User: The target is a CHRD domain-containing protein from Devosia sp.

Target sequence: MTRTLLAATAVLAFSAVPALAETLKFSADLKGASEVPPTNSAGTGKLEATLDTDSKVFTWTVTYEGLSGDAIGAHFHAGAKGAAGDVVVPIPDPLASPINGNAKLTDDQITQLKGGGWYLNIHTAKFPDGEIRGQVMAAAM

Starting minibinder: SIYDYIREMSEREAEHLIEYLERELREIARRGGDSPASRARADRIRRVLRALRRRLRELRARRAQ

Predicted starting complex, target first:
Amino acid sequence: MTRTLLAATAVLAFSAVPALAETLKFSADLKGASEVPPTNSAGTGKLEATLDTDSKVFTWTVTYEGLSGDAIGAHFHAGAKGAAGDVVVPIPDPLASPINGNAKLTDDQITQLKGGGWYLNIHTAKFPDGEIRGQVMAAAM
Amino acid sequence: SIYDYIREMSEREAEHLIEYLERELREIARRGGDSPASRARADRIRRVLRALRRRLRELRARRAQ
Repeated sequence: MTRTLLAATAVLAFSAVPALAETLKFSADLKGASEVPPTNSAGTGKLEATLDTDSKVFTWTVTYEGLSGDAIGAHFHAGAKGAAGDVVVPIPDPLASPINGNAKLTDDQITQLKGGGWYLNIHTAKFPDGEIRGQVMAAAM
Repeated sequence: SIYDYIREMSEREAEHLIEYLERELREIARRGGDSPASRARADRIRRVLRALRRRLRELRARRAQ
């Protein structure tokens, strides 16, 4: 008499959460005290930006007022608060407020951006190294 | 305008702004530099650099007197 042992195999169903296209929001407050070296600028600025996680397009609006003169350059840089870093995304002309633009990001750039590793600054003739600066941070939900 | 600022700037300020703008041109070239926007920005920078270099020569000539 052969005894047959029935083994019940539990199949774990992996629930695949659908990948959702997201629009991630970012902001920065630009001020002279945040520059390296700090400036005594009366200027202020604000970044409002979005990242579409499907297209990888980063879209920005920068407003500013009270600069010492015309903006002559603006860039996103890779760098922690208080550090100087390389240009990651240059902002093309025109640089009059409001500045609008977009760029497609690489996966490494998205990782840096989401990690708070980018800053935005604006250069003027009086402050060629930068007049106002702000760290780019995920906006609160 | 920036040209108004150039008329009143010191020798040291002119040298510093020149260094920044030359870096900006190198960065445009490093990134390929061939879009209409990149060419327009490079052309604007070159115009400002010409004005700055002229200003710097004037300031240096006055110092030698």

Reply: Every structure and outcome here is predicted, and none rests on a measurement.

User: Would you expect L17→Y in the binder to destabilise the complex?

Reply: Yes, the complex is likely to be greatly destabilised. L17, on the binder's second helix, rests against target A125 and P128. With tyrosine, no reliable binding pose emerges, perhaps because the larger ring fits poorly where leucine sat. The starting design remains the running best.

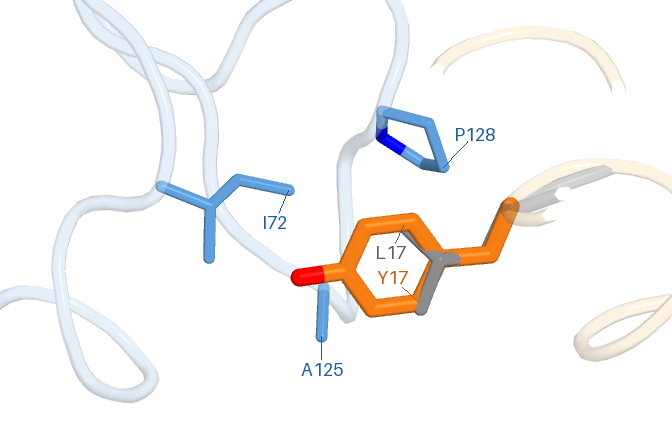
L17→Y overlaid on the earlier pose, with the old side chain gray, the new one orange and target I72, A125 and P128 blue. These views use one predicted model apiece and draw its polar contacts as dashes; the text follows the consensus of the predictions, so the two can differ.

User: Is Y20→P a favourable change for binding?

Reply: No, it is predicted to be very unfavourable. Y20, also on helix 2, lies against target I72, H75, H123 and P128, whereas the variant cannot be placed with confidence. Proline removes that broad aromatic surface and may also disrupt the helix.

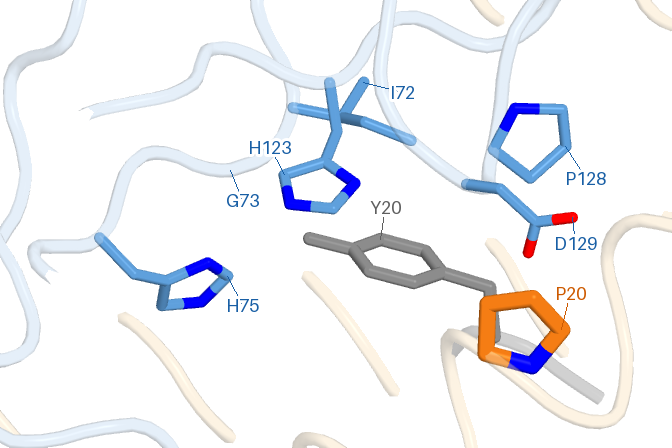
Y20→P overlaid on the earlier pose, beside target I72, H75, H123 and P128.

User: What is the expected binding outcome of R31→T?

Reply: Probably diminished binding. From helix 2, R31 hydrogen-bonds to the backbone of target V87 and V88 and leans on P90. The variant's pose is uncertain, and threonine is presumably too short to reach those partners.

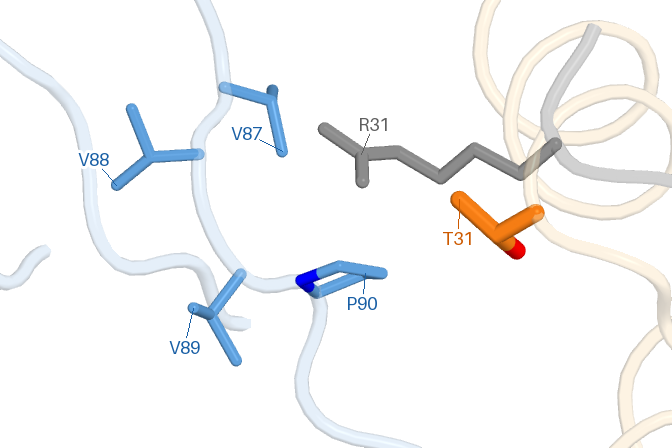
R31→T with target V87, V88, V89 and P90.

User: L17→M: keep or toss, binding-wise?

Reply: Toss; predicted binding worsens sharply. Methionine is hydrophobic too, yet gives no dependable pose. Its flexible, unbranched chain may be a poor substitute for leucine's shape against target A125 and P128.

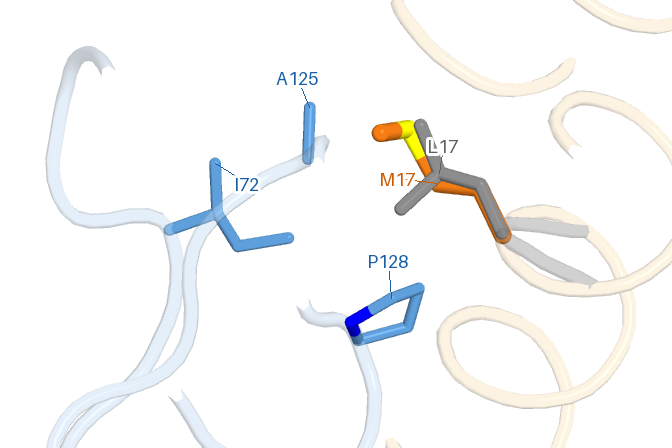
L17→M overlaid on the earlier pose, near target I72, A125 and P128.

User: Does L17→F make the binder stickier?

Reply: No, it is predicted to be far less sticky. Leucine's fit against target A125 and P128 gives way to an uncertain pose. Phenylalanine lacks tyrosine's hydroxyl, so the trouble at this position seems to be shape more than polarity.

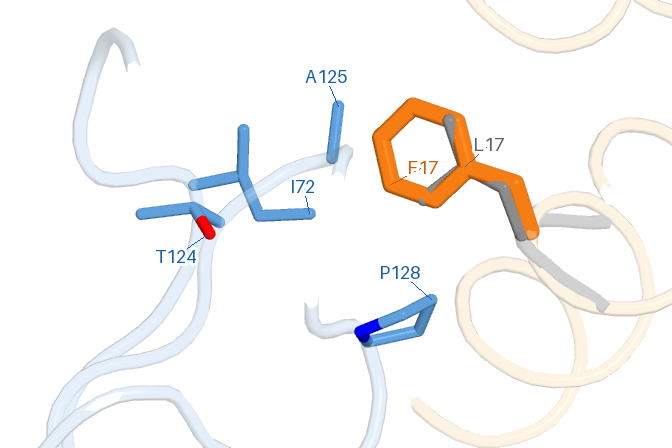
L17→F overlaid on the earlier pose, near target I72, T124, A125 and P128.

User: Would you expect S1→I to destabilise the complex?

Reply: Yes, a large destabilisation is predicted. S1, at the binder's N-terminus, only grazes target D70, yet the variant has no convincing pose. So faint a contact does not explain the loss.

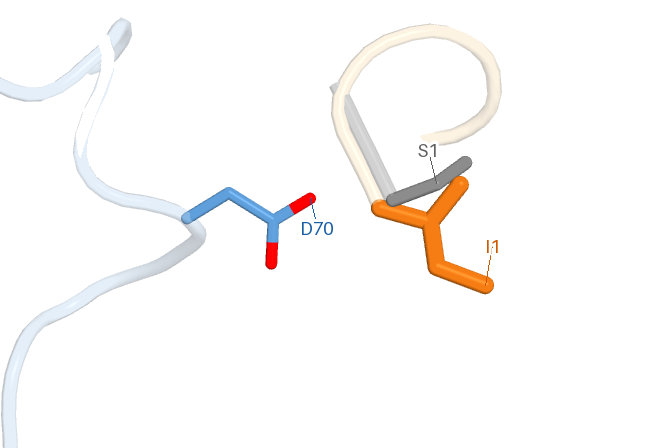
S1→I overlaid on the earlier pose, beside target D70.

User: Is A37→G favourable for binding?

Reply: Yes, it is predicted to be favourable, and this variant becomes the running best. A37, on helix 3, has no consistent target contact, while G37 makes a backbone-to-backbone hydrogen bond with target D93. Losing the methyl group may let the main chains approach. Elsewhere, binder I2 gains a backbone hydrogen bond to target D70 and binder R44 bonds to the backbone of target A71, while binder R31 loses its bond to target V88.

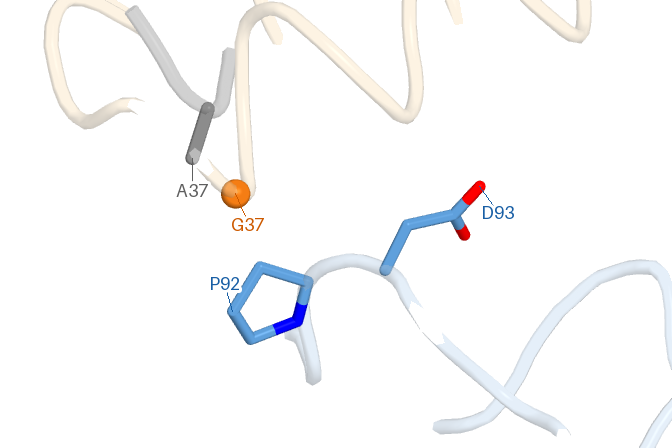
A37→G with target P92 and D93.

User: What outcome is expected from adding S38→A?

Reply: Probably unchanged binding. At this helix 3 position, serine and alanine both just brush target P92, which suggests the hydroxyl contributes little. The running best keeps S38.

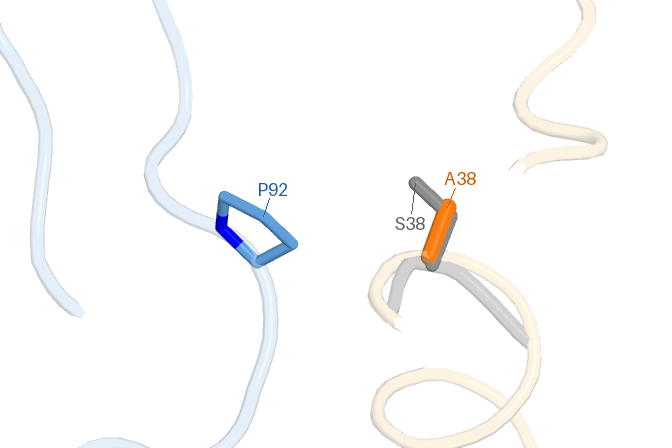
S38→A beside target P92.

User: E24→L: keep or toss?

Reply: Toss; binding is expected to be much worse. E24, on helix 2, hydrogen-bonds to target H75. Leucine's side chain cannot make that bond, which may be why the variant finds no reliable pose.

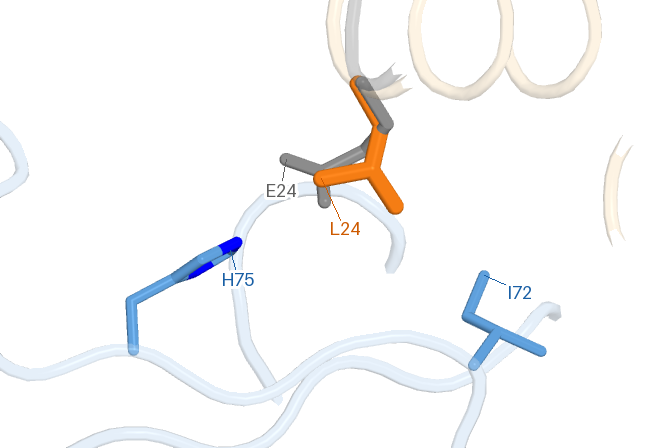
E24→L overlaid on the earlier pose, with target I72 and H75.

User: Does Y20→V make the binder stickier?

Reply: No, it is modelled as much less sticky. In the running best, Y20 touches target I72, H123 and P128, but with valine the binder's placement is uncertain. A short, branched side chain probably cannot span that patch.

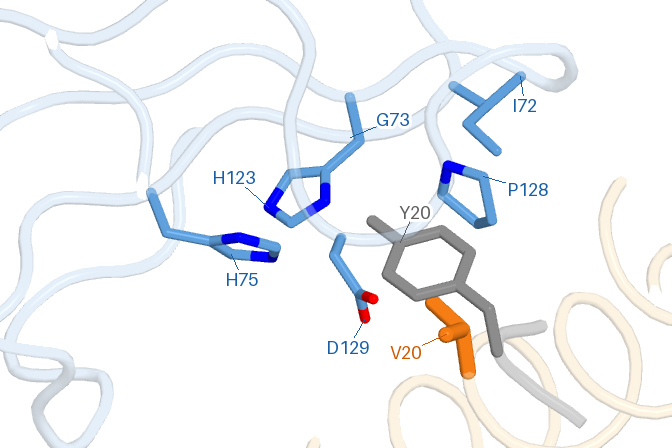
Y20→V among target I72, H75, H123 and P128.

User: Would you expect Y5→E to destabilise the complex?

Reply: No, the complex is likely to be greatly stabilised, and Y5→E joins A37→G in the running best. Y5, on helix 1, lies against target A125 and K126, whereas E5 only skims those residues and target S68, G69 and D70. The contacts do not explain the gain. A negative charge near target K126 might help, though no salt bridge appears.

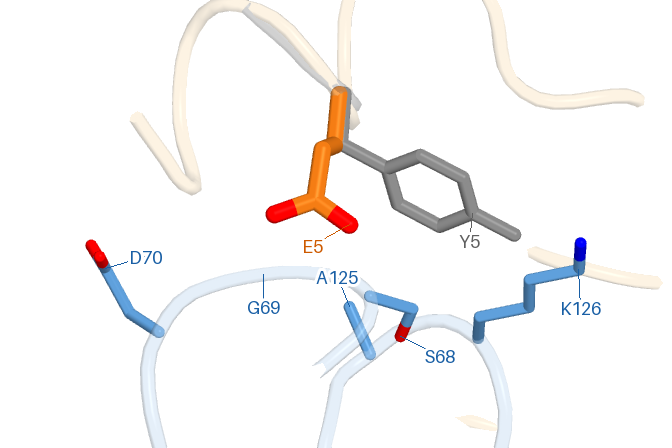
Y5→E with target S68, G69, D70, A125 and K126.

User: Is Y20→A a favourable change?

Reply: No, the prediction is strongly unfavourable. Alanine leaves only a methyl group where the ring met target I72, H75, H123 and P128, and no trustworthy pose results. Since alanine suits helices well, the missing ring is the likely cause.

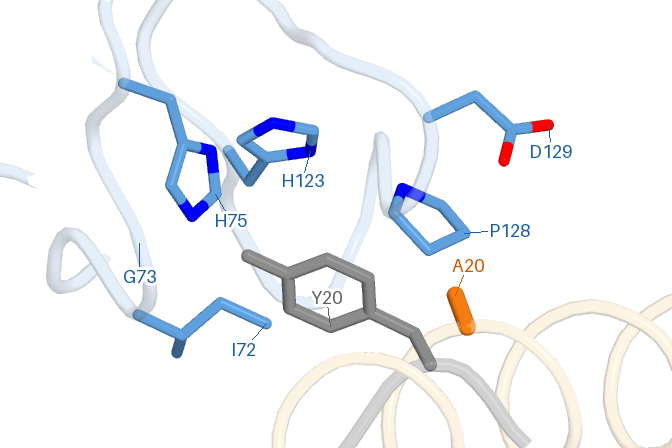
Y20→A among target I72, H75, H123 and P128.

User: What is the expected outcome of R41→K?

Reply: Probably much diminished binding. R41, on helix 3, rests against target D93, forms a salt bridge with it and hydrogen-bonds to the backbone of target I72. Lysine still touches D93 but loses the salt bridge, and bonds to the backbone of target I91 instead. Binder R44 shifts its backbone partner from target A71 to I72, also resting against it, and binder R31 regains its bond to target V88. Positive charge alone seems unable to replace arginine's reach and forked tip.

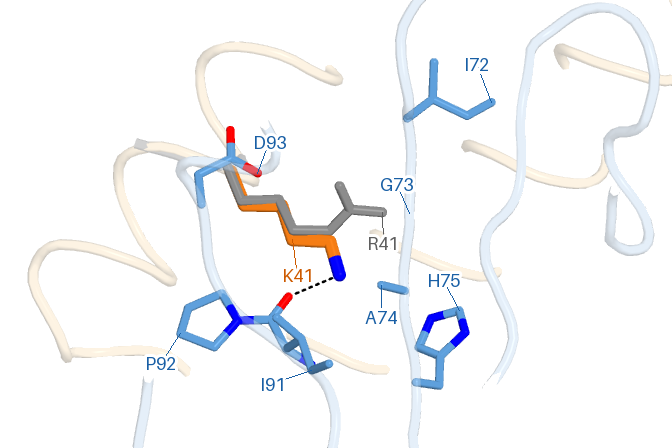
R41→K with target I72, I91, P92 and D93.

User: E24→L, now with E5 in the binder: keep or toss?

Reply: Toss; predicted binding again falls steeply. The glutamate that bonds to target H75 is gone and the pose is once more uncertain, so this polar contact appears to matter in both backgrounds.

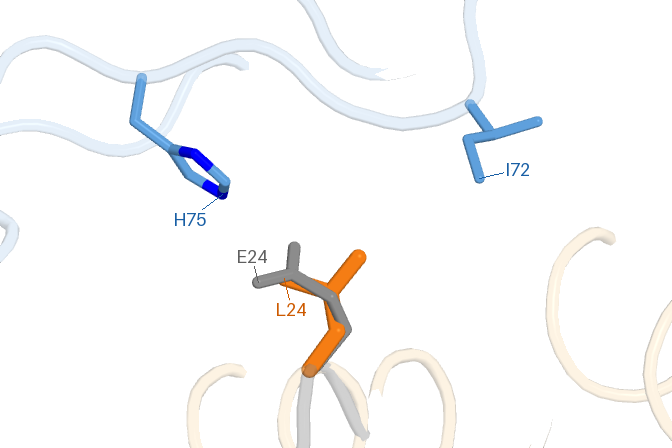
E24→L overlaid on the earlier pose, beside target I72 and H75.

User: Does L17→M make the current running best stickier?

Reply: No, it is predicted to be far less sticky. This time there is a pose to inspect: methionine keeps target A125 but trades P128 for I72. That suggests leucine's fit against P128 is worth more than the replacement contact.

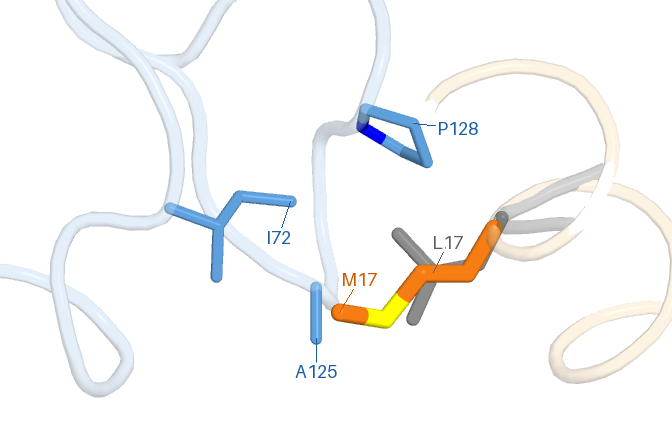
L17→M with target I72, A125 and P128.

User: Would you expect R41→N to destabilise the complex?

Reply: Yes, the predicted destabilisation is large. Asparagine touches target D93 and bonds to its backbone, but gives up the salt bridge and the bond to target I72. Binder R44 again switches from the backbone of target A71 to that of I72. Both R41 mutations lose the salt bridge, making it a plausible shared cause.

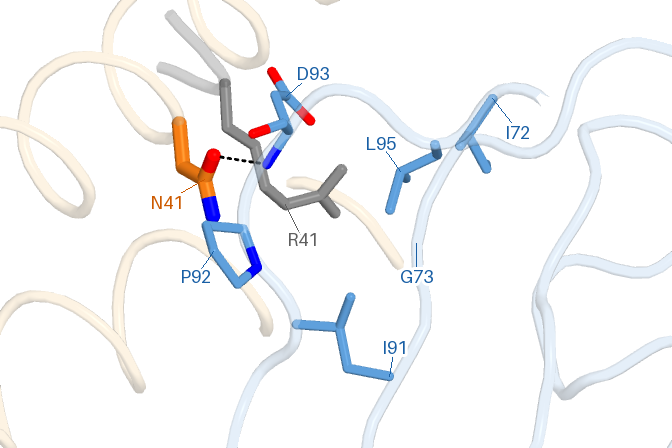
R41→N with target I72, I91, D93 and L95.

User: Is R44→K favourable for binding?

Reply: No, it is predicted to be unfavourable. From helix 3, R44 hydrogen-bonds to the backbone of target A71 and forms a salt bridge with target D93. Lysine scarcely reaches either, probably because its single amino group cannot bridge them as arginine's guanidinium does.

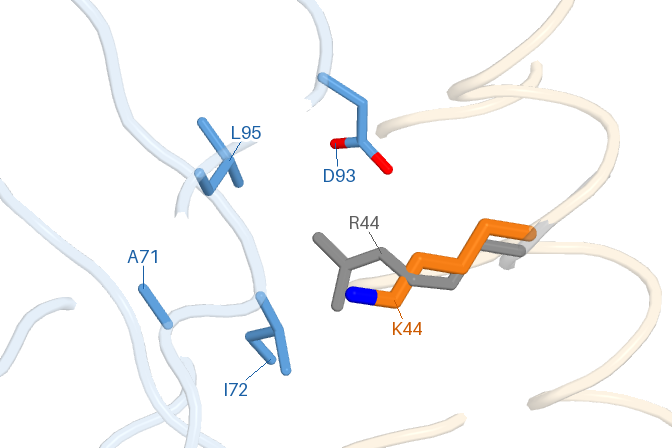
R44→K with target A71, I72, D93 and L95.

User: What is the expected outcome of S38→F?

Reply: Probably improved binding, and the variant becomes the running best. Where serine only brushed target P92, phenylalanine lies across P90, I91 and P92. Alanine made no apparent difference here, so the gain plausibly comes from a side chain large enough to cover this nonpolar stretch. Binder E24 also settles against target H75, while binder I2 loses its bond to target D70.

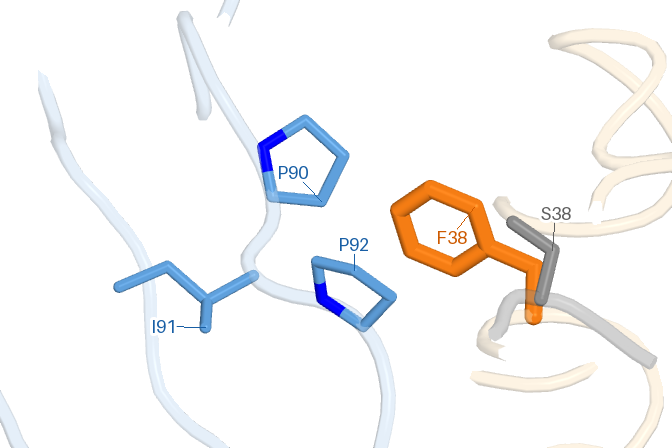
S38→F with target P90, I91 and P92.

User: Which design is best overall?

Reply: The one carrying Y5→E, A37→G and S38→F. It is predicted to bind far better than the starting design, and its interface is modelled with confidence.

Final sequence: SIYDEIREMSEREAEHLIEYLERELREIARRGGDSPGFRARADRIRRVLRALRRRLRELRARRAQ

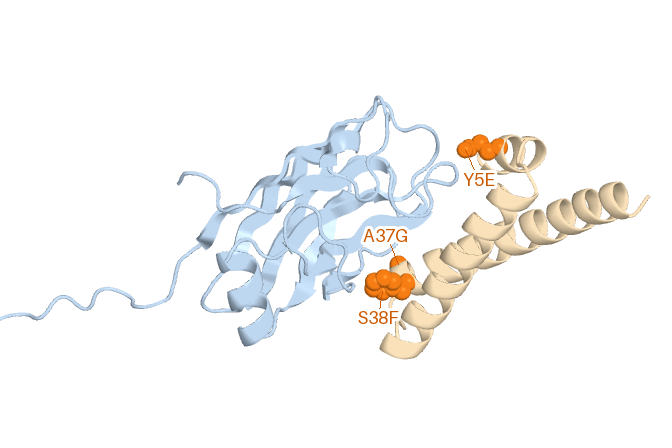
The final complex, with the target pale blue, the binder pale orange and the mutations Y5→E, A37→G and S38→F marked by orange spheres.

User: What does this target want from a binder?

Reply: On binder helix 2, the predictions favour leucine at 17 against target A125 and P128, and tyrosine's broad ring at 20 across target I72, H75, H123 and P128. They also favour glutamate at 24 to bond with target H75, and a long arginine at 31 to reach the backbone of target V87. Binder H16 meets target P128 and D129, and binder I2 meets target A125, though no variant tests either position.

On helix 3, they favour surrounding target D93, with glycine at 37 for a backbone hydrogen bond and arginines at 41 and 44 for salt bridges. In the final design, those arginines also bond to the target backbone at I91 and A71, respectively. Phenylalanine at binder position 38 covers target P90 to P92.

Near the binder's N-terminus, they prefer glutamate to tyrosine at 5 and serine to isoleucine at 1, for reasons the contacts leave open. The changes to avoid, on these predictions, are aromatics or methionine at 17, small residues or proline at 20, leucine at 24, threonine at 31, asparagine at 41, and even the seemingly mild swap to lysine at 41 or 44.